Substitutions in a nanobody designed against a MarR-type protein

The target was a bacterial HTH marR-type domain-containing protein.

Target sequence: MVRKFSSEFEKPADSPGFLLWQVSNLWQRKQRDTLKTLDVTHTQFVLLTTLLWLEQLNEPITQVQLAHHTKVDVMMTSQVLRTLEKKELVHRSSHPADTRANQIHTTMKGKEIVAKALPMVEQVDREFFSRGIGDCEQFVQLFQQLLNESR

Starting nanobody, numbered sequentially: EVQLLESGGGLVQPGGSLRLSCAASGRTSSLSAVGWFRQAPGKGREFVATINLIVGVIYYGDSVKGRFTISRDNSKNTAYLQMNSLRAEDTAVYYCAASNGFGYSSFYRSSYDYWGQGTQVTVSS

All structures and binding changes described here were computed, not measured at the bench.

The first trial made p.Ser30Ala/p.Ser32Asp/p.Ser105Asp/p.Ser106Gly, and one would expect this variant to bind far more weakly than the starting design. No reliable pose emerged. In CDR3, Ser105 had hydrogen-bonded to the target's Glu122 and Asp125, so an aspartate there may have been repelled, although the other substitutions could have contributed.

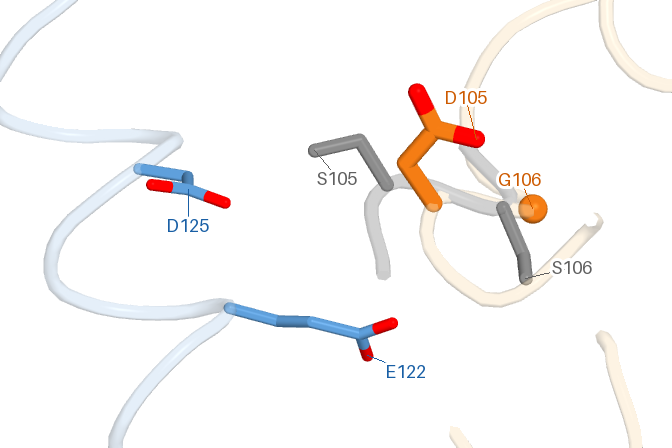
The p.Ser105Asp/p.Ser106Gly sites by target Glu122 and Asp125, with old side chains gray, new ones orange and target residues blue. These views use one predicted model apiece and draw its polar contacts as dashes; the text goes by what most predictions agree on, which may be fewer bonds.

Predicted binding of p.Tyr59Ser/p.Phe102Ile outperformed the start, making it the working design. Ile102 kept the phenylalanine's packing on target Trp53 but left Thr49 and Thr50, while Ser59 in CDR2 only grazed Glu122. The backbones of binder Asn100 and Ser106 gained hydrogen bonds to target Trp53 and Glu122, respectively, so smaller side chains may have let CDR3 settle differently.

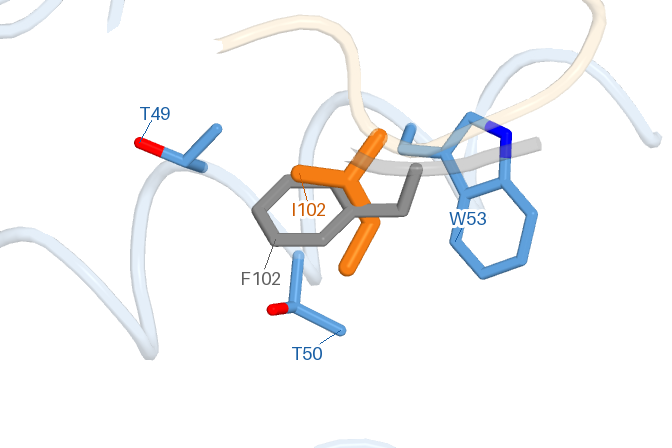
The p.Phe102Ile site with target Thr49, Thr50 and Trp53.

Benchmarked against the working design, p.Val57Phe/p.Ser59Glu/p.Ser106Lys/p.Phe107Asp ranked far lower for predicted binding. It could not be placed with confidence. Val57 had fitted against target Ala115, Leu118 and Pro119, where a ring might crowd, and both new acids replaced residues beside the target's acidic Glu122.

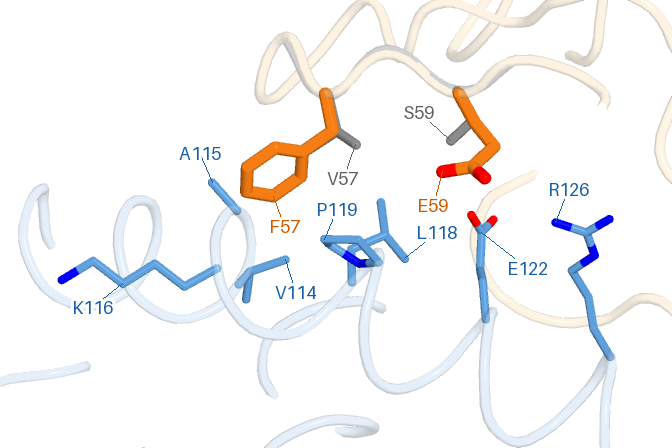
The p.Val57Phe/p.Ser59Glu sites, overlaid on the earlier design's pose, near target Ala115, Leu118, Pro119 and Glu122.

In the model, p.Leu31Gln/p.Gly101Arg/p.Ile102Phe/p.Phe107Ile appeared to impair binding severely. Arg101 lost the glycine's backbone hydrogen bond to target Trp53, and Ile107 merely brushed Arg126, whereas the phenylalanine had covered Glu122, Asp125 and Arg126. These losses plausibly outweighed Phe102's renewed contact with target Thr50.

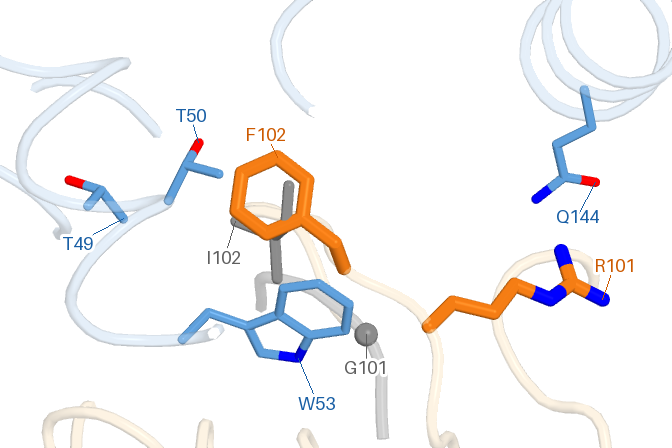
The p.Gly101Arg/p.Ile102Phe sites with target Thr50, Trp53 and Gln144.

Next, p.Ser30Arg/p.Tyr104Phe was predicted to leave binding essentially unchanged, and was not kept. Arg30 in CDR1 traded a backbone hydrogen bond to target Gln56 for packing on Leu57. Phe104 stayed on the target's Phe45 and Thr49 and exchanged Leu118 for Val46, suggesting that this largely hydrophobic patch did not need the tyrosine hydroxyl.

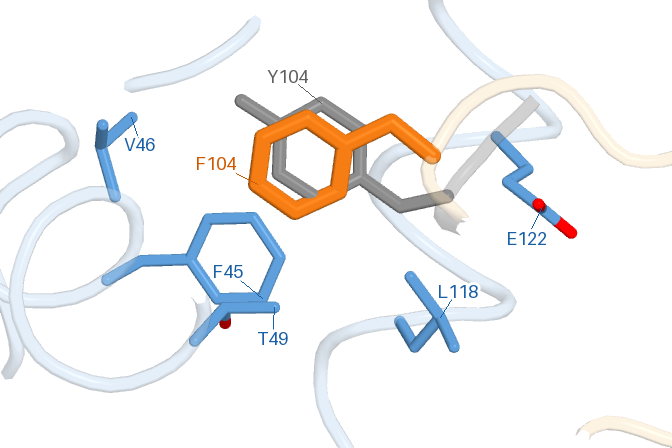
The p.Tyr104Phe site with target Phe45, Val46, Thr49 and Leu118.

With p.Ser106Met/p.Phe107Thr, the target would be expected to find the nanobody a far looser partner. Met106 retained only the backbone hydrogen bond to target Glu122, and Thr107 abandoned the surface the ring had covered. The salt bridge from framework Asp62 to target Arg126 also disappeared.

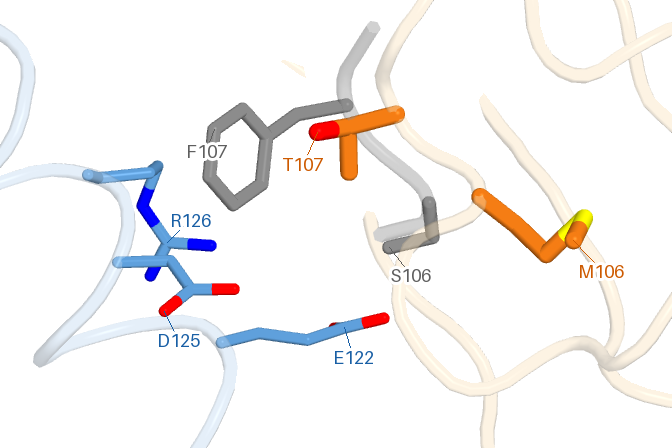
The p.Ser106Met/p.Phe107Thr sites with target Glu122, Asp125 and Arg126.

One would expect p.Ser32Thr/p.Val55Ala to bind much more weakly than the working design. Thr32 gained packing on target Trp53, but Ala55 scarcely reached the surface where valine had rested on Lys111, Val114 and Ala115. Binder Ile54 also lost its backbone hydrogen bond to target Lys111, so the valine may have helped seat CDR2.

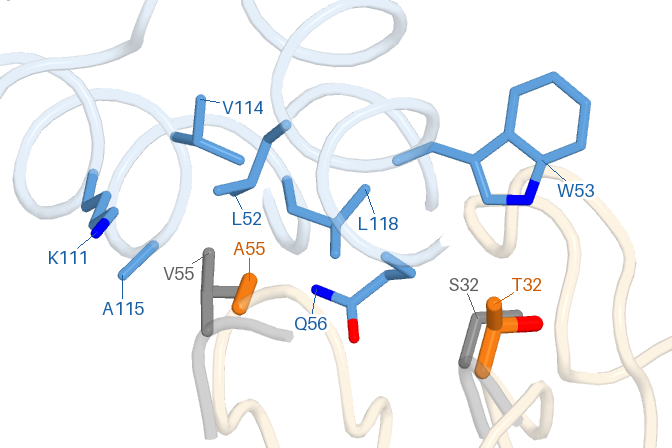
The p.Ser32Thr/p.Val55Ala sites with target Trp53, Lys111, Val114 and Ala115.

The modelled binding of p.Ser30Arg/p.Ile102Pro/p.Tyr104Phe/p.Phe107Tyr surpassed the working design, which it replaced. Arg30 now engaged both Gln56 and Leu57 of the target, Pro102 packed on Trp53, and Tyr107 lay across Glu122 and Arg126. Since the substitutions at 30 and 104 had been neutral together, the gain probably involved the other two. Proline may have stiffened the loop, and tyrosine suits a charged surface, but neither was tested alone.

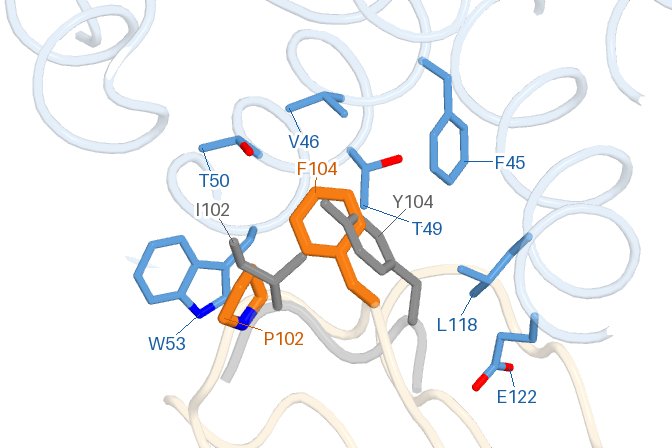
The p.Ile102Pro/p.Tyr104Phe sites with target Phe45, Val46, Thr49 and Trp53.

Against this new working design, p.Ser32Arg/p.Tyr107Glu/p.Arg109His/p.Ser110Thr ranked far lower in predicted binding. Glu107 formed a salt bridge with target Arg126 but also sat close to the like-charged Glu122. Thr110 lost the serine's hydrogen bonds to target Glu137 and Gln141, and binder Asp62 again parted from Arg126. Arg32's new packing on target Trp53 evidently did not compensate.

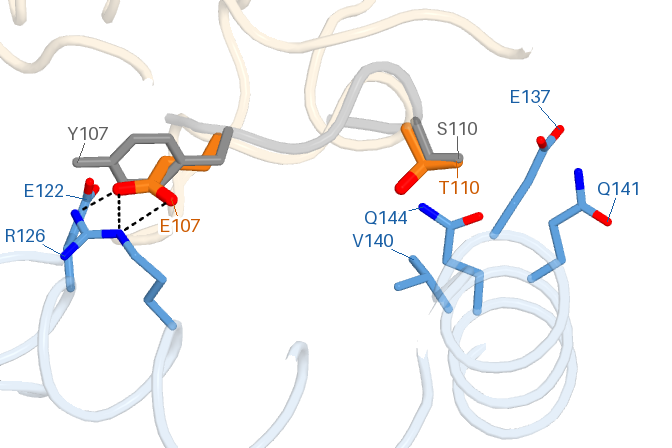
The p.Tyr107Glu/p.Ser110Thr sites with target Glu122, Arg126, Glu137 and Gln141.

The pair p.Ser106Ala/p.Asp113Asn appeared to have little effect on computed binding and was set aside. Ala106 kept the backbone hydrogen bond to target Glu122 while losing the side-chain one, and residue 113 made no lasting contact in either form. The serine hydroxyl therefore seemed dispensable, and methionine's earlier problem, if any, was more likely its size.

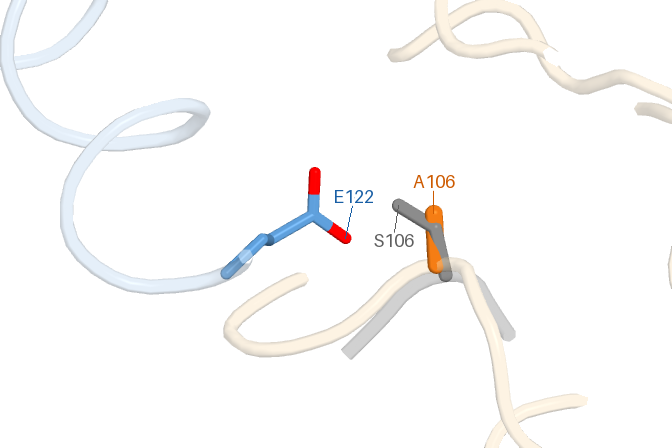
The p.Ser106Ala site with target Glu122.

The following trial, p.Ser59Arg/p.Pro102Trp, was predicted to weaken binding greatly. Arg59 gained a salt bridge to target Glu122 and contacts with Pro119, while Trp102 still packed on Trp53. However, binder Gly101, Phe104 and Tyr107 lost contacts with target Trp53, Val46 and Glu122, respectively, as though the added bulk had displaced CDR3.

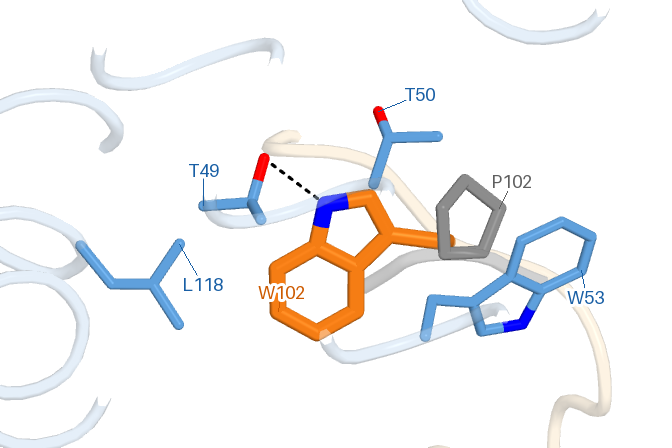
The p.Pro102Trp site with target Thr49, Thr50, Trp53 and Leu118.

Given p.Ser32Asp/p.Ser110Ala, the nanobody would be a looser partner for the target, according to the prediction. Ala110 kept its backbone hydrogen bonds and packed on target Val140, but could not make the serine's side-chain bonds to Glu137 and Gln141. Asp32 hardly touched target Trp53, and binder Arg30, Ile54 and Asn100 each lost a backbone hydrogen bond, so either site could have been responsible.

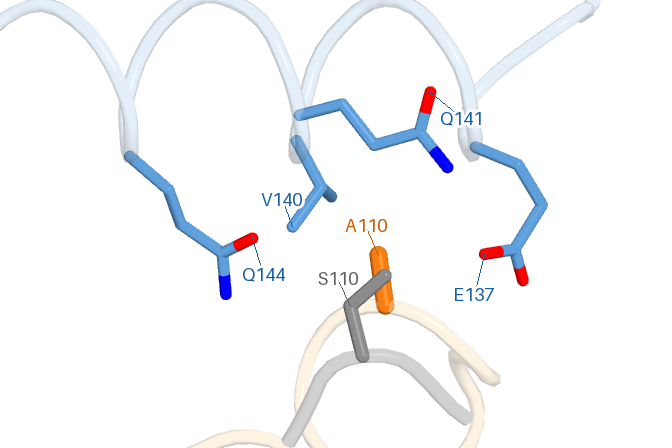
The p.Ser110Ala site with target Glu137, Val140, Gln141 and Gln144.

One would expect p.Gly101Trp/p.Tyr107Phe to bind less tightly than the working design. Trp101 packed on target Thr50 and Trp53 but gave up the backbone hydrogen bond to Trp53, as arginine had. Phe107 preserved the tyrosine's packing, which pointed toward the loss of glycine without excluding a role for the hydroxyl.

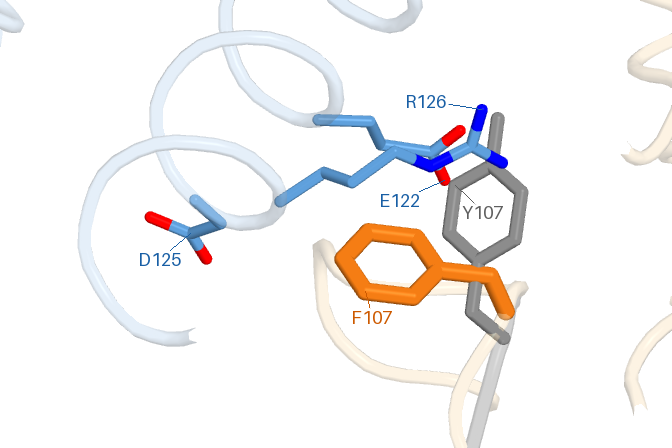
The p.Tyr107Phe site with target Glu122, Asp125 and Arg126.

In predicted binding, p.Ala33Leu/p.Ser59Tyr outperformed the working design and took its place. The restored Tyr59 packed on target Pro119 and Glu122 and hydrogen-bonded to the latter, which serine had only skimmed. Its earlier removal may thus have been a passenger in that trial's gain. Residue 33 made no steady target contact before or after, though Leu33 could have acted indirectly.

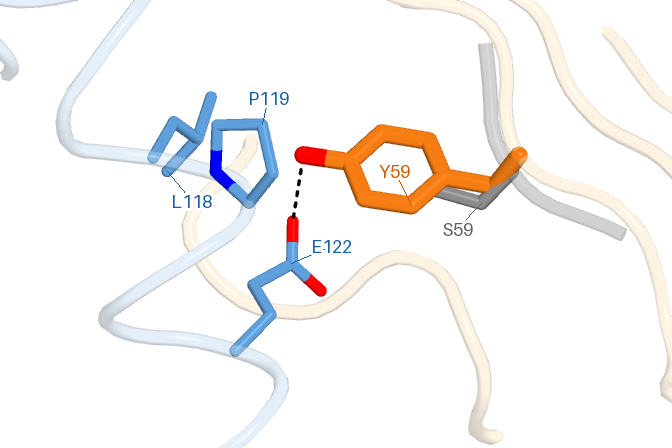
The p.Ser59Tyr site with target Leu118, Pro119 and Glu122.

Compared with that design, p.Ser106Arg/p.Ser110Ile ranked far lower for modelled binding. Arg106 formed a salt bridge with target Glu122, but the serine's hydrogen bonds vanished, as did binder Tyr59's hold on the same glutamate. Ile110 exchanged hydrogen bonds to target Glu137 for packing on Gln141 and Gln144. Larger side chains seemed poor replacements for these close polar contacts.

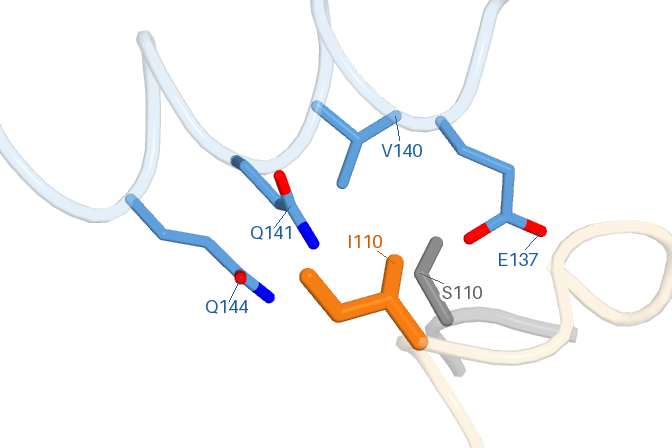
The p.Ser110Ile site with target Glu137, Val140, Gln141 and Gln144.

The combination p.Arg30Val/p.Asn52Trp/p.Tyr59Arg/p.Phe104Tyr appeared to impair binding in the model. Trp52 gained packing on target Thr49, Leu52, Val114 and Leu118, and Tyr104 hydrogen-bonded to Thr50 and the Val46 backbone. Meanwhile Val30 left target Leu57, and Arg59 replaced the tyrosine's packing and hydrogen bond with a salt bridge to Glu122. With gains and losses mixed, the contacts did not clearly explain the decline.

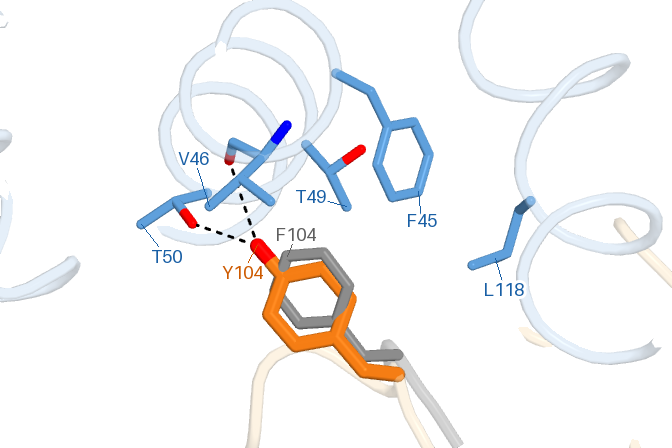
The p.Phe104Tyr site with target Phe45, Val46, Thr49 and Thr50.

The p.Leu31Phe/p.Ser106Asp variant was predicted to bind far more weakly. Residue 31 stayed at the fringe of target Gln56, whereas Asp106 lost both hydrogen bonds to Glu122, and the bridge from binder Asp62 to target Arg126 broke. Repulsion between Asp106 and the glutamate was the likeliest cause.

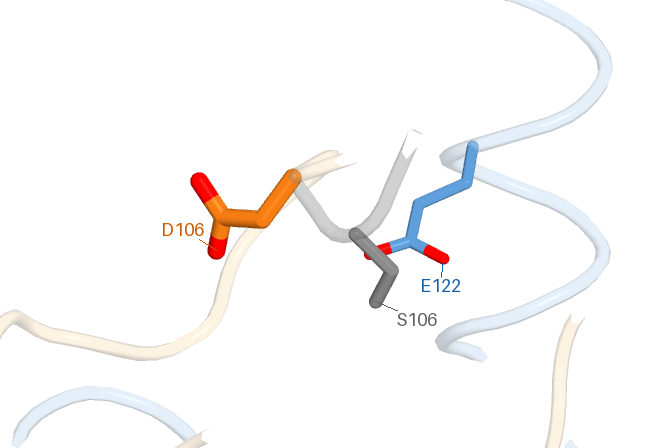
The p.Ser106Asp site with target Glu122.

If p.Gly101Glu/p.Ser106Lys were introduced, the target would be expected to find a much looser partner. No dependable pose was obtained. Both replaced residues were small and had made backbone hydrogen bonds, to target Trp53 and Glu122, and long charged side chains may not have fitted either position.

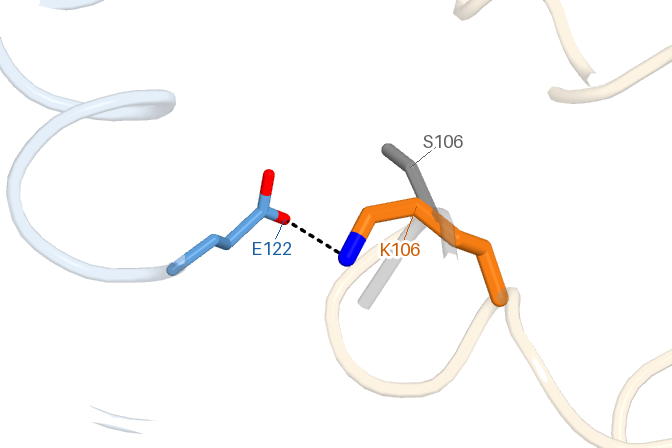
The p.Ser106Lys site with target Glu122.

The best design overall was therefore the one produced by p.Ala33Leu/p.Ser59Tyr. With Tyr59 restored, it differed from the start by p.Ser30Arg/p.Ala33Leu/p.Phe102Pro/p.Tyr104Phe/p.Phe107Tyr, and was predicted to bind far better, through a confidently modelled interface.

Final sequence: EVQLLESGGGLVQPGGSLRLSCAASGRTSRLSLVGWFRQAPGKGREFVATINLIVGVIYYGDSVKGRFTISRDNSKNTAYLQMNSLRAEDTAVYYCAASNGPGFSSYYRSSYDYWGQGTQVTVSS

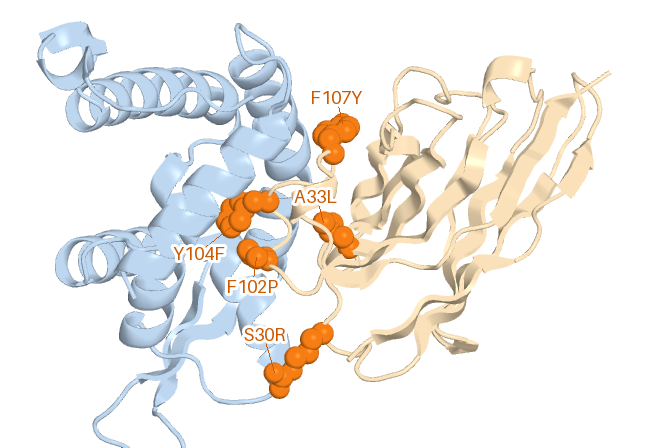
The final complex, with the target pale blue, the binder pale orange and side chains differing from the start as orange spheres.

Although substitutions always came in groups, the predictions favored a consistent pattern. The target's Trp53 was best met by binder Gly101 and a compact residue at 102, such as proline, with backbone hydrogen bonds from 100 and 101. Its Phe45, Val46 and Thr49 took an aromatic ring at 104. Binder Ile54, Val55 and Val57 supplied aliphatic packing on the target's Leu52, Val114, Ala115 and Pro119, and Arg30 reached Gln56 and Leu57.

Around target Glu122 and Arg126, the predictions favored tyrosine at binder position 59, a ring at 107, serine or alanine at 106 and an intact Asp62 salt bridge. Target Glu137 was held by binder Tyr108, Arg109 and the hydrogen bonds of Ser110. They disfavored acids near target Glu122, bulk at binder positions 101, 102 and 106, trimming Val55, and replacing Ser32 or Ser110. New salt bridges to the target's Glu122 or Arg126 appeared only in variants predicted to bind more weakly, so preserving close fit and backbone hydrogen bonds seemed to matter more than adding complementary charge.